The target is a bacterial VapC family toxin of a type II toxin-antitoxin system.

Target sequence: MEILLDTCSLIWLVMGGGKLSKAAQSQIEKAKTVYVSSISSFEIAHAASRGSLELPCEPDAWFYDALEKHDLSEIHLSGKIAAASVKLPRIHKDPCDRFIIATAKLTGLAVVTGDHIFKEYDIPTLS

Starting binder sequence: MSLPVGRSMSAEAFLAFLRENGYASEDALRELRAVVDEVAAKGETTRRFLDLDLRDENGRMRPYTVYLVKKRGSITISVSLAPQ

The two are predicted to dock like this:
């Protein structure tokens, strides 16, 4: 099974914080490929710029180092994903989460997330 | 000196670090060694989580999650506080 991490799950995997559930850990162990969206790099850089996330280096360097060290694969944000995100029901307003949800719908990937609102979009979620 | 939470290092360096600083019981070191050996033996296996009680900088035993990643024949380890 292949899975997609949301941004918080990526941060928890790489930096800790103790919020990655046992179920999520088990799915990460079993997955052949663990994906991350390019939009998570934007979210991490934005959080760093606001001071809400402290990083030891430039955000983009941190992101790609994390992909390398944790053997994660990037799914690039495409025009098709961006357009699909606009068509999602107006349950969740955050554009970045909507891009991740749209990525999951178009790829068929299950999303590892602690955010219950993802379940409202009729996509497989692991939490 | 404290556990390098959120940083990764080689499996052998991490085991040596725990032993040299007294952060792990002999039982915990044996358990971690066994998991490292198991991951090393698998042909394609890349990821494993393991909960261990490790000593923090104040001498208190705390639950930690140890995360092992095998990639290109190398095993790296990172550590974080375990979820409750």
């Amino acid at each position: 099974m292949e899975i997609l991490l949301d941004t918080c799950s990526l941060i928890w995997l790489v930096m800790g914080g103790g919020k990655l559930s046992k179920a999520a850990q088990s799915q990460i162990e079993k997955a052949k490929t663990v994906y991350v969206s390019s939009i998570s790099s934007f979210e991490i850089a934005h959080a760093a710029s606001r001071g809400s996330l402290e990083l030891p280096c430039e955000p983009d360097a941190w992101f790609y180092d994390a992909l390398e060290k944790h053997d994660l694969s990037e799914i690039h944000l495409s025009g098709k994903i961006a357009a699909a995100s606009v068509k999602l029901p107006r349950i969740h307003k955050d554009p970045c989460d909507r891009f991740i949800i749209a990525t999951a719908k178009l790829t068929g990937l299950a999303v590892v997330t602690g955010d219950h609102i993802f379940k409202e979009y009729d996509i497989p979620t692991l939490s | 000196m404290s556990l390098p939470v959120g940083r990764s290092m080689s499996a052998e360096a991490f085991l040596a670090f725990l032993r040299e600083n007294g952060y792990a019981s002999e039982d915990a070191l044996r358990e971690l060694r066994a998991v490292v050996d198991e991951v090393a033996a698998k042909g394609e296996t890349t990821r494993r989580f393991l909960d261990l009680d490790l000593r923090d900088e104040n001498g208190r035993m705390r639950p930690y999650t140890v995360y092992l990643v095998k990639k290109r024949g190398s095993i790296t380890i990172s550590v974080s506080l375990a979820p409750q």

All structures and outcomes here were predicted computationally, and none was tested by experiment.

## Variant 1: R47K

Arg47, on the binder's second strand, lay against the target's Ile28 and Val34, hydrogen-bonded to the backbone of Ala31 and Asp71, and formed a salt bridge with Asp71. With R47K, predicted affinity held. Lysine kept the Ile28 contact and the salt bridge but lost the rest, suggesting that a long, positively charged side chain supplied what mattered most. The starting design remained the parent, the best design so far and the basis for further edits.

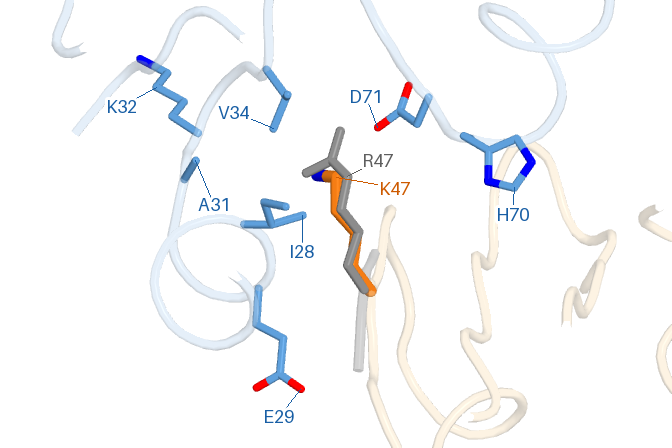
R47K near the target's Ile28, Val34 and Asp71, with the old side chain in gray, the new one in orange and target residues in blue. In every panel, a dashed line is a polar contact in that particular model; the discussion ignores those that don't recur across predictions.

## Variant 2: Y67W

Tyr67, on the binder's third strand, rested against the target's Leu13 and His70. Y67W left predicted binding about where it was. Tryptophan reached the same residues, so either aromatic ring seemed to suit this patch. The binder's Lys71 and Arg72 lost their salt bridges to the target's Glu68 at no evident net cost. The edit was not kept.

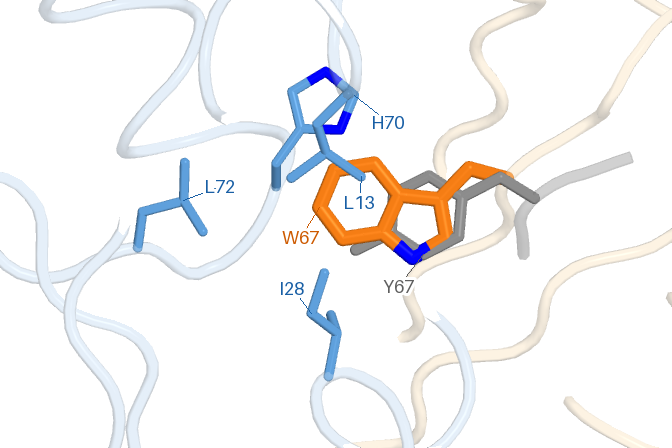
Y67W beside the target's Leu13, Ile28 and His70.

## Variant 3: S78I

Ser78, on the binder's fourth strand, only grazed the target's His70. For S78I, the predicted call was no difference. Isoleucine made fuller contact with His70, and the binder's Thr45 gained a hydrogen bond to the target's Asp71, but Arg47 lost its bond to the target's Ala31 backbone. These changes may have offset each other, and the parent stayed.

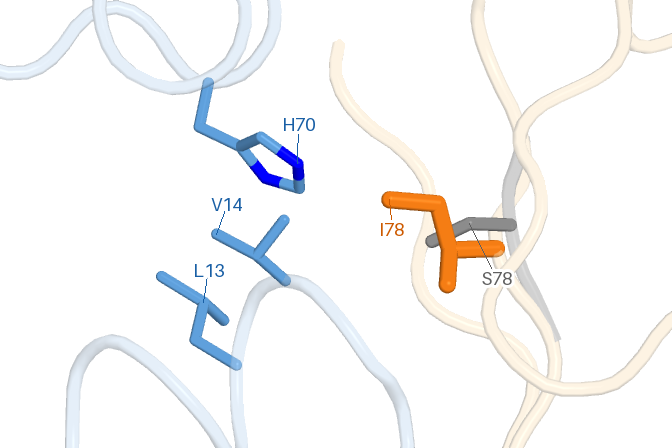
S78I with the target's Leu13, Val14 and His70.

## Variant 4: A82T

Ala82, in a loop near the binder's C-terminus, brushed the target's Gly18. The consequence of A82T was preserved binding in the prediction. Threonine found no lasting partner, although neighboring Pro83 came to rest against the target's Lys19. Position 82 appeared peripheral, and the edit was dropped.

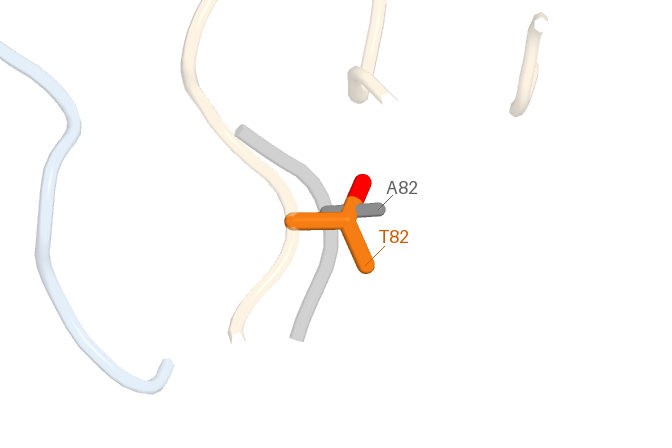
A82T, with no target residue close enough to be drawn.

## Variant 5: R47W+A82V

This variant replaced both the binder's Arg47, which linked the target's Ile28, Ala31, Val34 and Asp71, and Ala82, at the fringe of Gly18. What followed was a large impairment of predicted binding, and the parent was retained. The binder could not be placed reliably, so its new contacts were unknown. Neither edit was tested alone, but the earlier tolerance of threonine at 82 cast suspicion on tryptophan, which is bulky and cannot form a salt bridge.

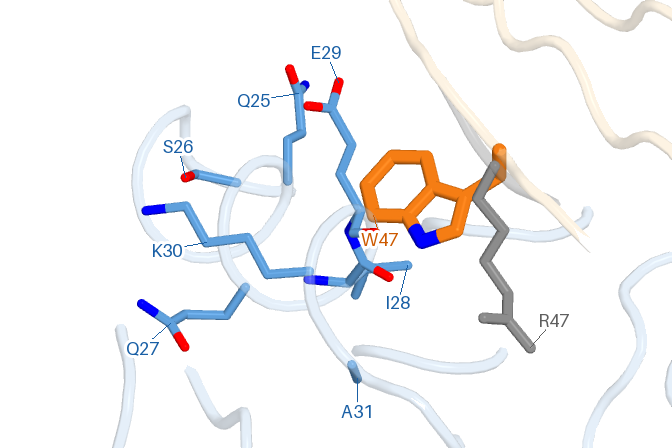
R47W, laid onto the earlier design's pose, near the target's Ile28, Glu29 and Ala31.

## Variant 6: T46G+F49W

On the binder's second strand, Thr46 had no consistent target contact, whereas Phe49 nestled among the target's Leu13, Leu20, Gln25, Ile28 and Glu29 and hydrogen-bonded to Glu29 through its own backbone. For T46G+F49W, predicted association was disfavored relative to the parent, which stayed. No dependable binding geometry emerged. Tryptophan may have been too large for the site, or glycine may have loosened the strand; the pair could not separate these possibilities.

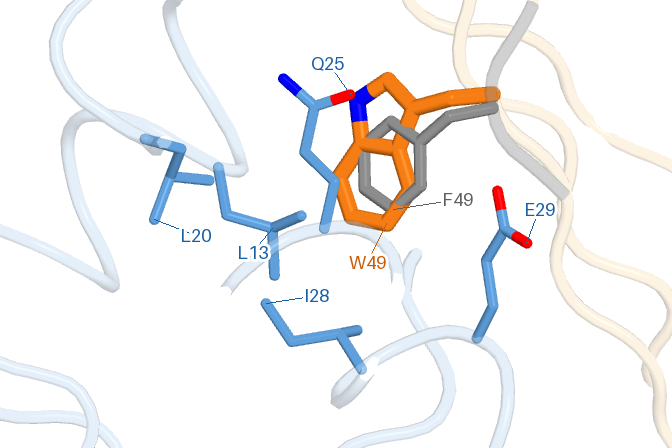
F49W among the target's Leu13, Leu20, Gln25, Ile28 and Glu29.

## Variant 7: K71E

Lys71, on the binder's third strand, formed salt bridges with the target's Glu68 and Asp71, leaned on Asp71 and hydrogen-bonded to the Glu68 backbone. As a result of K71E, predicted affinity decreased, and the edit was discarded. The modelled placement was uncertain, but the charge reversal offered a likely reason: glutamate would be repelled by the carboxylates that had attracted lysine.

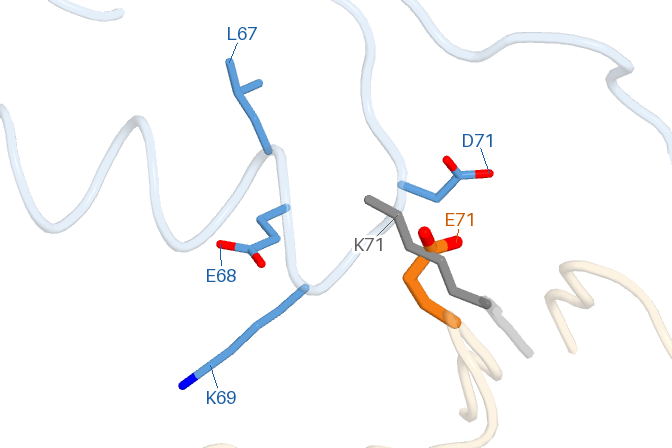
K71E beside the target's Glu68, Lys69 and Asp71.

## Variant 8: R47P+P83G

Here the binder's Arg47, partner of the target's Asp71 and the surface around Ile28, changed together with Pro83, a loop residue lying against the target's Gly18. R47P+P83G severely impaired predicted binding and was set aside. The complex was too uncertain to show contacts. Proline would remove the charge and, lacking a backbone amide hydrogen, could disrupt strand pairing, though a contribution from glycine at 83 could not be excluded.

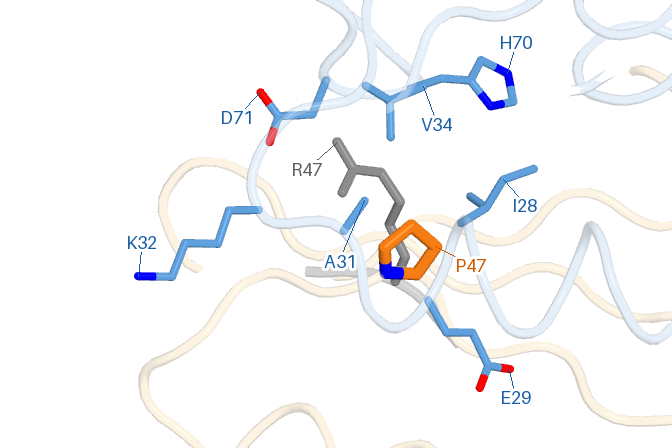
R47P, laid onto the earlier design's pose, near the target's Ile28, Val34 and Asp71.

## Variant 9: R48P

Arg48, on the binder's second strand, made only glancing contact with the target's Glu29. The predicted call on R48P was far worse, leaving the parent in place. No trustworthy arrangement of the complex was found. So marginal a contact hardly explained the loss; more probably, proline distorted the strand that presented Arg47 and Phe49. A residue can matter through its backbone even when its side chain does little.

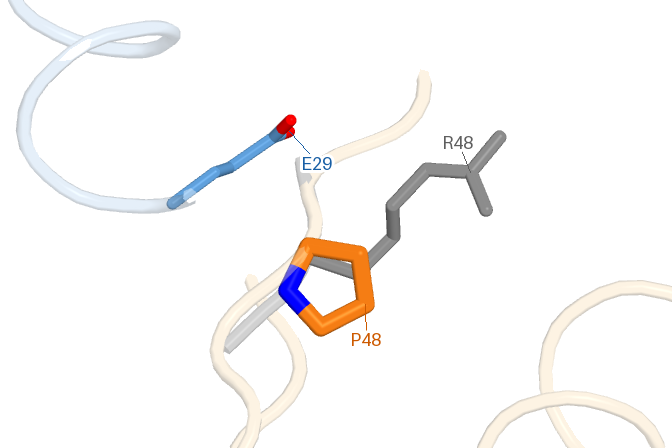
R48P, laid onto the earlier design's pose, next to the target's Glu29.

## Variant 10: R47N

This time the binder's Arg47, spanning the target's Ile28, Ala31, Val34 and Asp71, was replaced alone. The consequence of R47N was greatly weakened binding in the prediction, and the edit was rejected. The binder had no well-defined placement. Asparagine can donate hydrogen bonds but is short and neutral, so the contrast with lysine suggested that this site needed reach, positive charge or both.

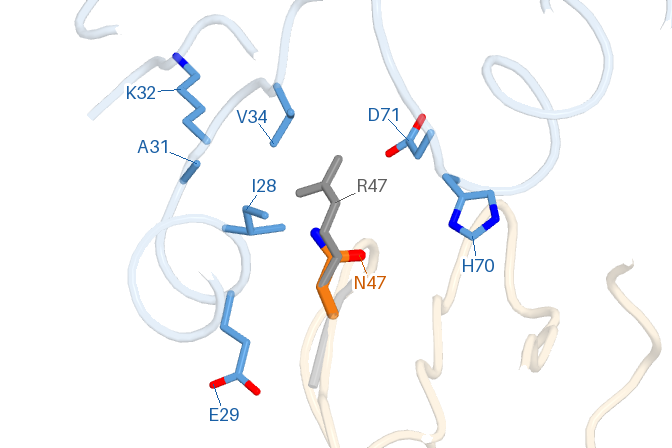
R47N with the target's Ile28, Ala31, Val34 and Asp71.

## Variant 11: V5I+R47Y

Val5, in the binder's N-terminal loop, skimmed the target's Met15, while Arg47 held the salt bridge to the target's Asp71 and its neighboring contacts. The binder was changed by V5I+R47Y, and a steep fall in predicted binding followed. The parent stayed, and no contacts could be assigned with confidence. The mild edit at 5 was not isolated, but the outcome fitted the pattern at 47, where every variant with a neutral residue had fared much worse.

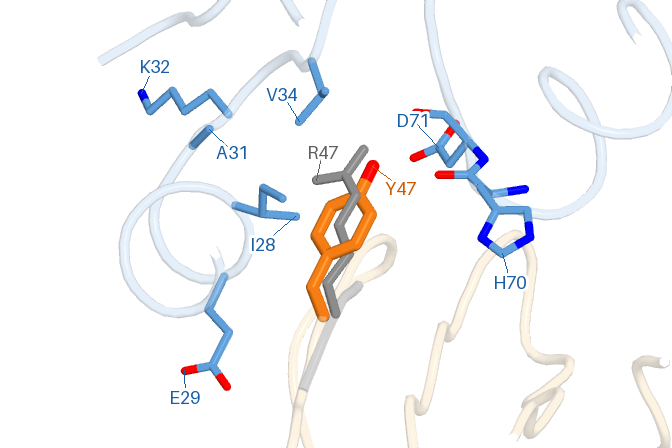
R47Y, laid onto the earlier design's pose, near the target's Ile28, Val34 and Asp71.

## Variant 12: V66M+S78T

Val66, on the binder's third strand, had no stable contact with the target, and Ser78 lay just within reach of the target's His70. For the binder carrying V66M+S78T, predicted association was favored over the parent. Met66 still made no regular contact, while Thr78 lightly touched the target's Leu13, Val14 and His70. These contacts explained little. Threonine favors strands and might have steadied the sheet, but so does isoleucine, which had brought no gain, and neither edit could be credited alone. This variant became the parent.

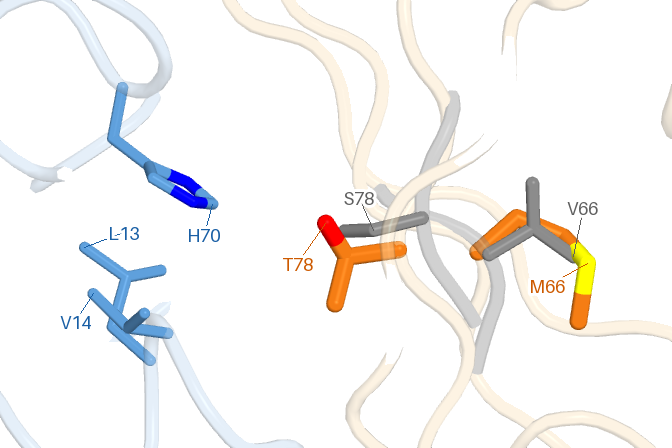
S78T and V66M, with the target's Leu13, Val14 and His70.

## Variant 13: S8Q+T65S

Ser8, on the binder's first strand, and Thr65, on its third, had faint contacts with the target's His70 and Gln25, respectively. With S8Q+T65S, predicted affinity was essentially unchanged. Gln8 lay along the target's Lys69 and hydrogen-bonded to its backbone, while Ser65 remained marginal. A new hydrogen bond may only repay the cost of displacing water and ordering a flexible side chain. Neither edit was carried forward.

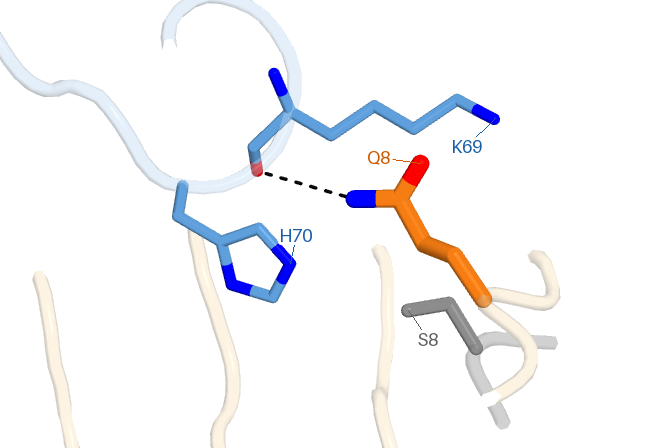
S8Q near the target's Lys69 and His70.

## Variant 14: S80N

Ser80, on the binder's fourth strand, sat against Gly16 in a target loop. S80N greatly improved predicted binding. Asparagine kept that contact and extended to Met15 at the end of the adjoining helix, although the binder's Arg47 lost its hydrogen bond to the target's Asp71 backbone. Helix ends and glycine-rich loops expose backbone groups, which probably suited a somewhat longer side chain bearing an amide. The variant became the new parent.

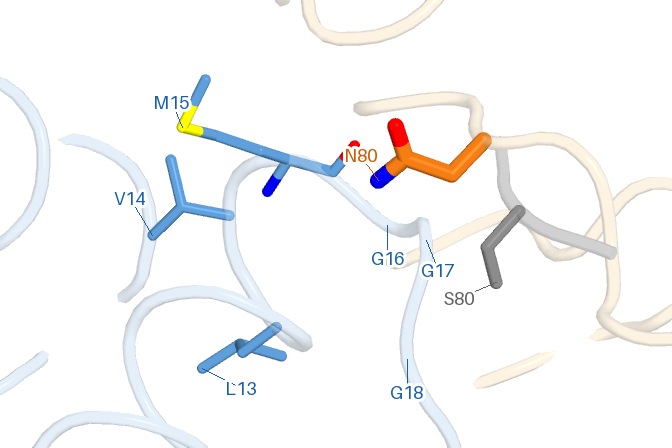
S80N beside the target's Val14, Met15, Gly16 and Gly17.

## Variant 15: V69L

Val69, on the binder's third strand, leaned on the target's His70. For V69L, the predicted call was better. Leucine reached Asp71 as well as His70, and the binder's Arg47 regained its hydrogen bond to the Asp71 backbone. In exchange, the binder lost Thr45's contact with the target's Asp71, along with Tyr67's contact and Arg47's hydrogen bond to the target's Ile28. The longer side chain probably filled the space over His70 and Asp71 more snugly. V69L joined the parent.

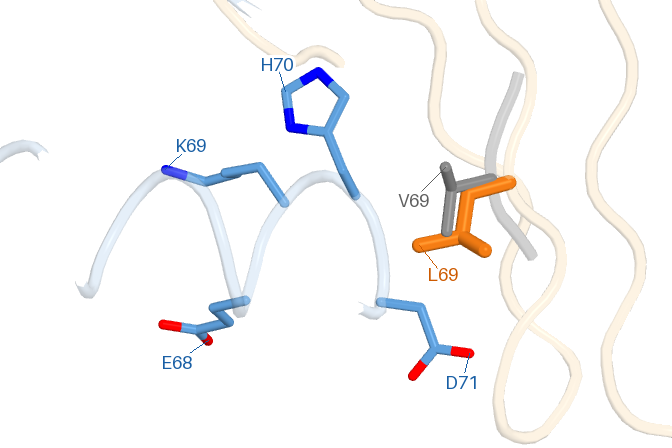
V69L against the target's His70 and Asp71.

## Variant 16: Y67V

In this parent, the binder's Tyr67 covered the target's Leu13 and His70 and hydrogen-bonded to the His70 backbone. The consequence of Y67V was much weaker predicted binding, so tyrosine stayed. Valine still touched both residues but could not make the hydrogen bond. The binder's Arg47 also shifted, losing the target's Ile28 and Ala31 and bonding to the His70 backbone. Since tryptophan had been tolerated earlier, the loss of a large ring may have mattered more than that of the hydroxyl.

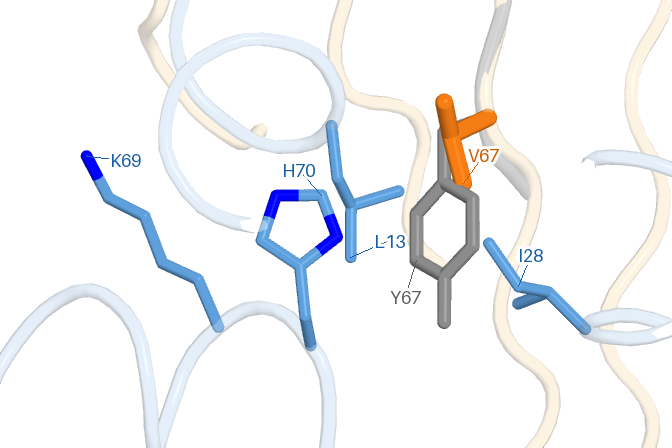
Y67V with the target's Leu13, Ile28 and His70.

## Variant 17: Y67V+L81P

The same replacement of the binder's Tyr67, at the target's Leu13 and His70, was paired with an edit of Leu81, a fourth-strand residue that just reached the target's Gly16 and Gly17. Y67V+L81P had no net effect on predicted binding relative to the parent.

Val67 now scarcely met its partners, but Pro81 formed a backbone-to-backbone hydrogen bond with the target's Gly17, and the binder's Phe49 and Thr65 gained contact with the target's Trp12. Arg47 again traded the Ala31 backbone for that of His70 and also lost its salt bridge, while Asn80 lost a hydrogen bond that it made in the parent to the target's Val14 backbone. Compared with Y67V alone, L81P recovered the predicted loss, perhaps by reseating the binder toward Trp12 and the glycine loop. It was never tried alongside Tyr67, and the parent was kept.

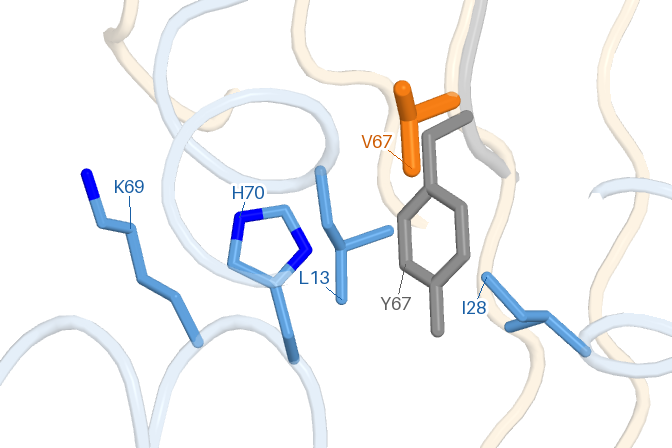
Y67V in the paired variant, near the target's Leu13, Ile28 and His70.

## The final design

The best design was variant 15, carrying V66M+V69L+S78T+S80N. It was predicted to bind far better than the start, with a confidently modelled interface.

Final binder sequence: MSLPVGRSMSAEAFLAFLRENGYASEDALRELRAVVDEVAAKGETTRRFLDLDLRDENGRMRPYTMYLLKKRGSITITVNLAPQ

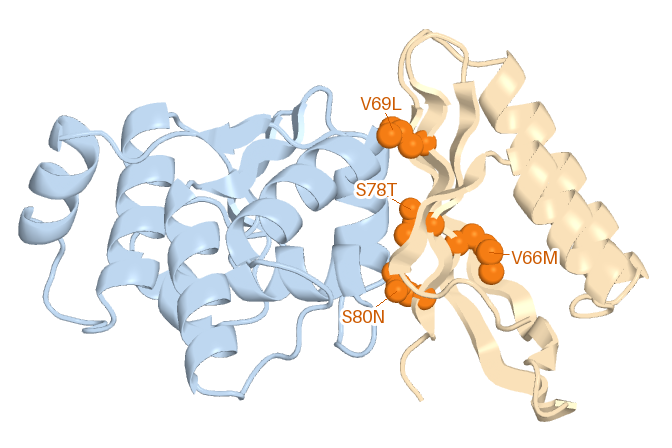
The whole final complex, with the target in pale blue, the binder in pale orange and the side chains that differ from the start as orange spheres.

The predictions favored a binder that laid an intact sheet against the target's helices and loops. Position 47 called for a long, positive side chain, arginine or lysine, to lie along the target's Ile28 and pair with Asp71. The binder's Lys71 met the same acidic area, and its Asp51, never varied, paired with the target's Lys22. Phe49 occupied the largely hydrophobic site around the target's Leu13 and Ile28, while an aromatic residue at 67 covered Leu13 and His70.

The clearest predicted gains came from modestly longer side chains: asparagine at 80, against the target's Met15 and Gly16 and bonded to the Val14 backbone, and leucine at 69, over His70 and Asp71. Met66 and Thr78 were supported only as a pair.

The predictions argued against neutral residues at 47, a negative charge at 71, proline in the second strand, the T46G+F49W combination, and valine at 67 without a compensating edit such as L81P.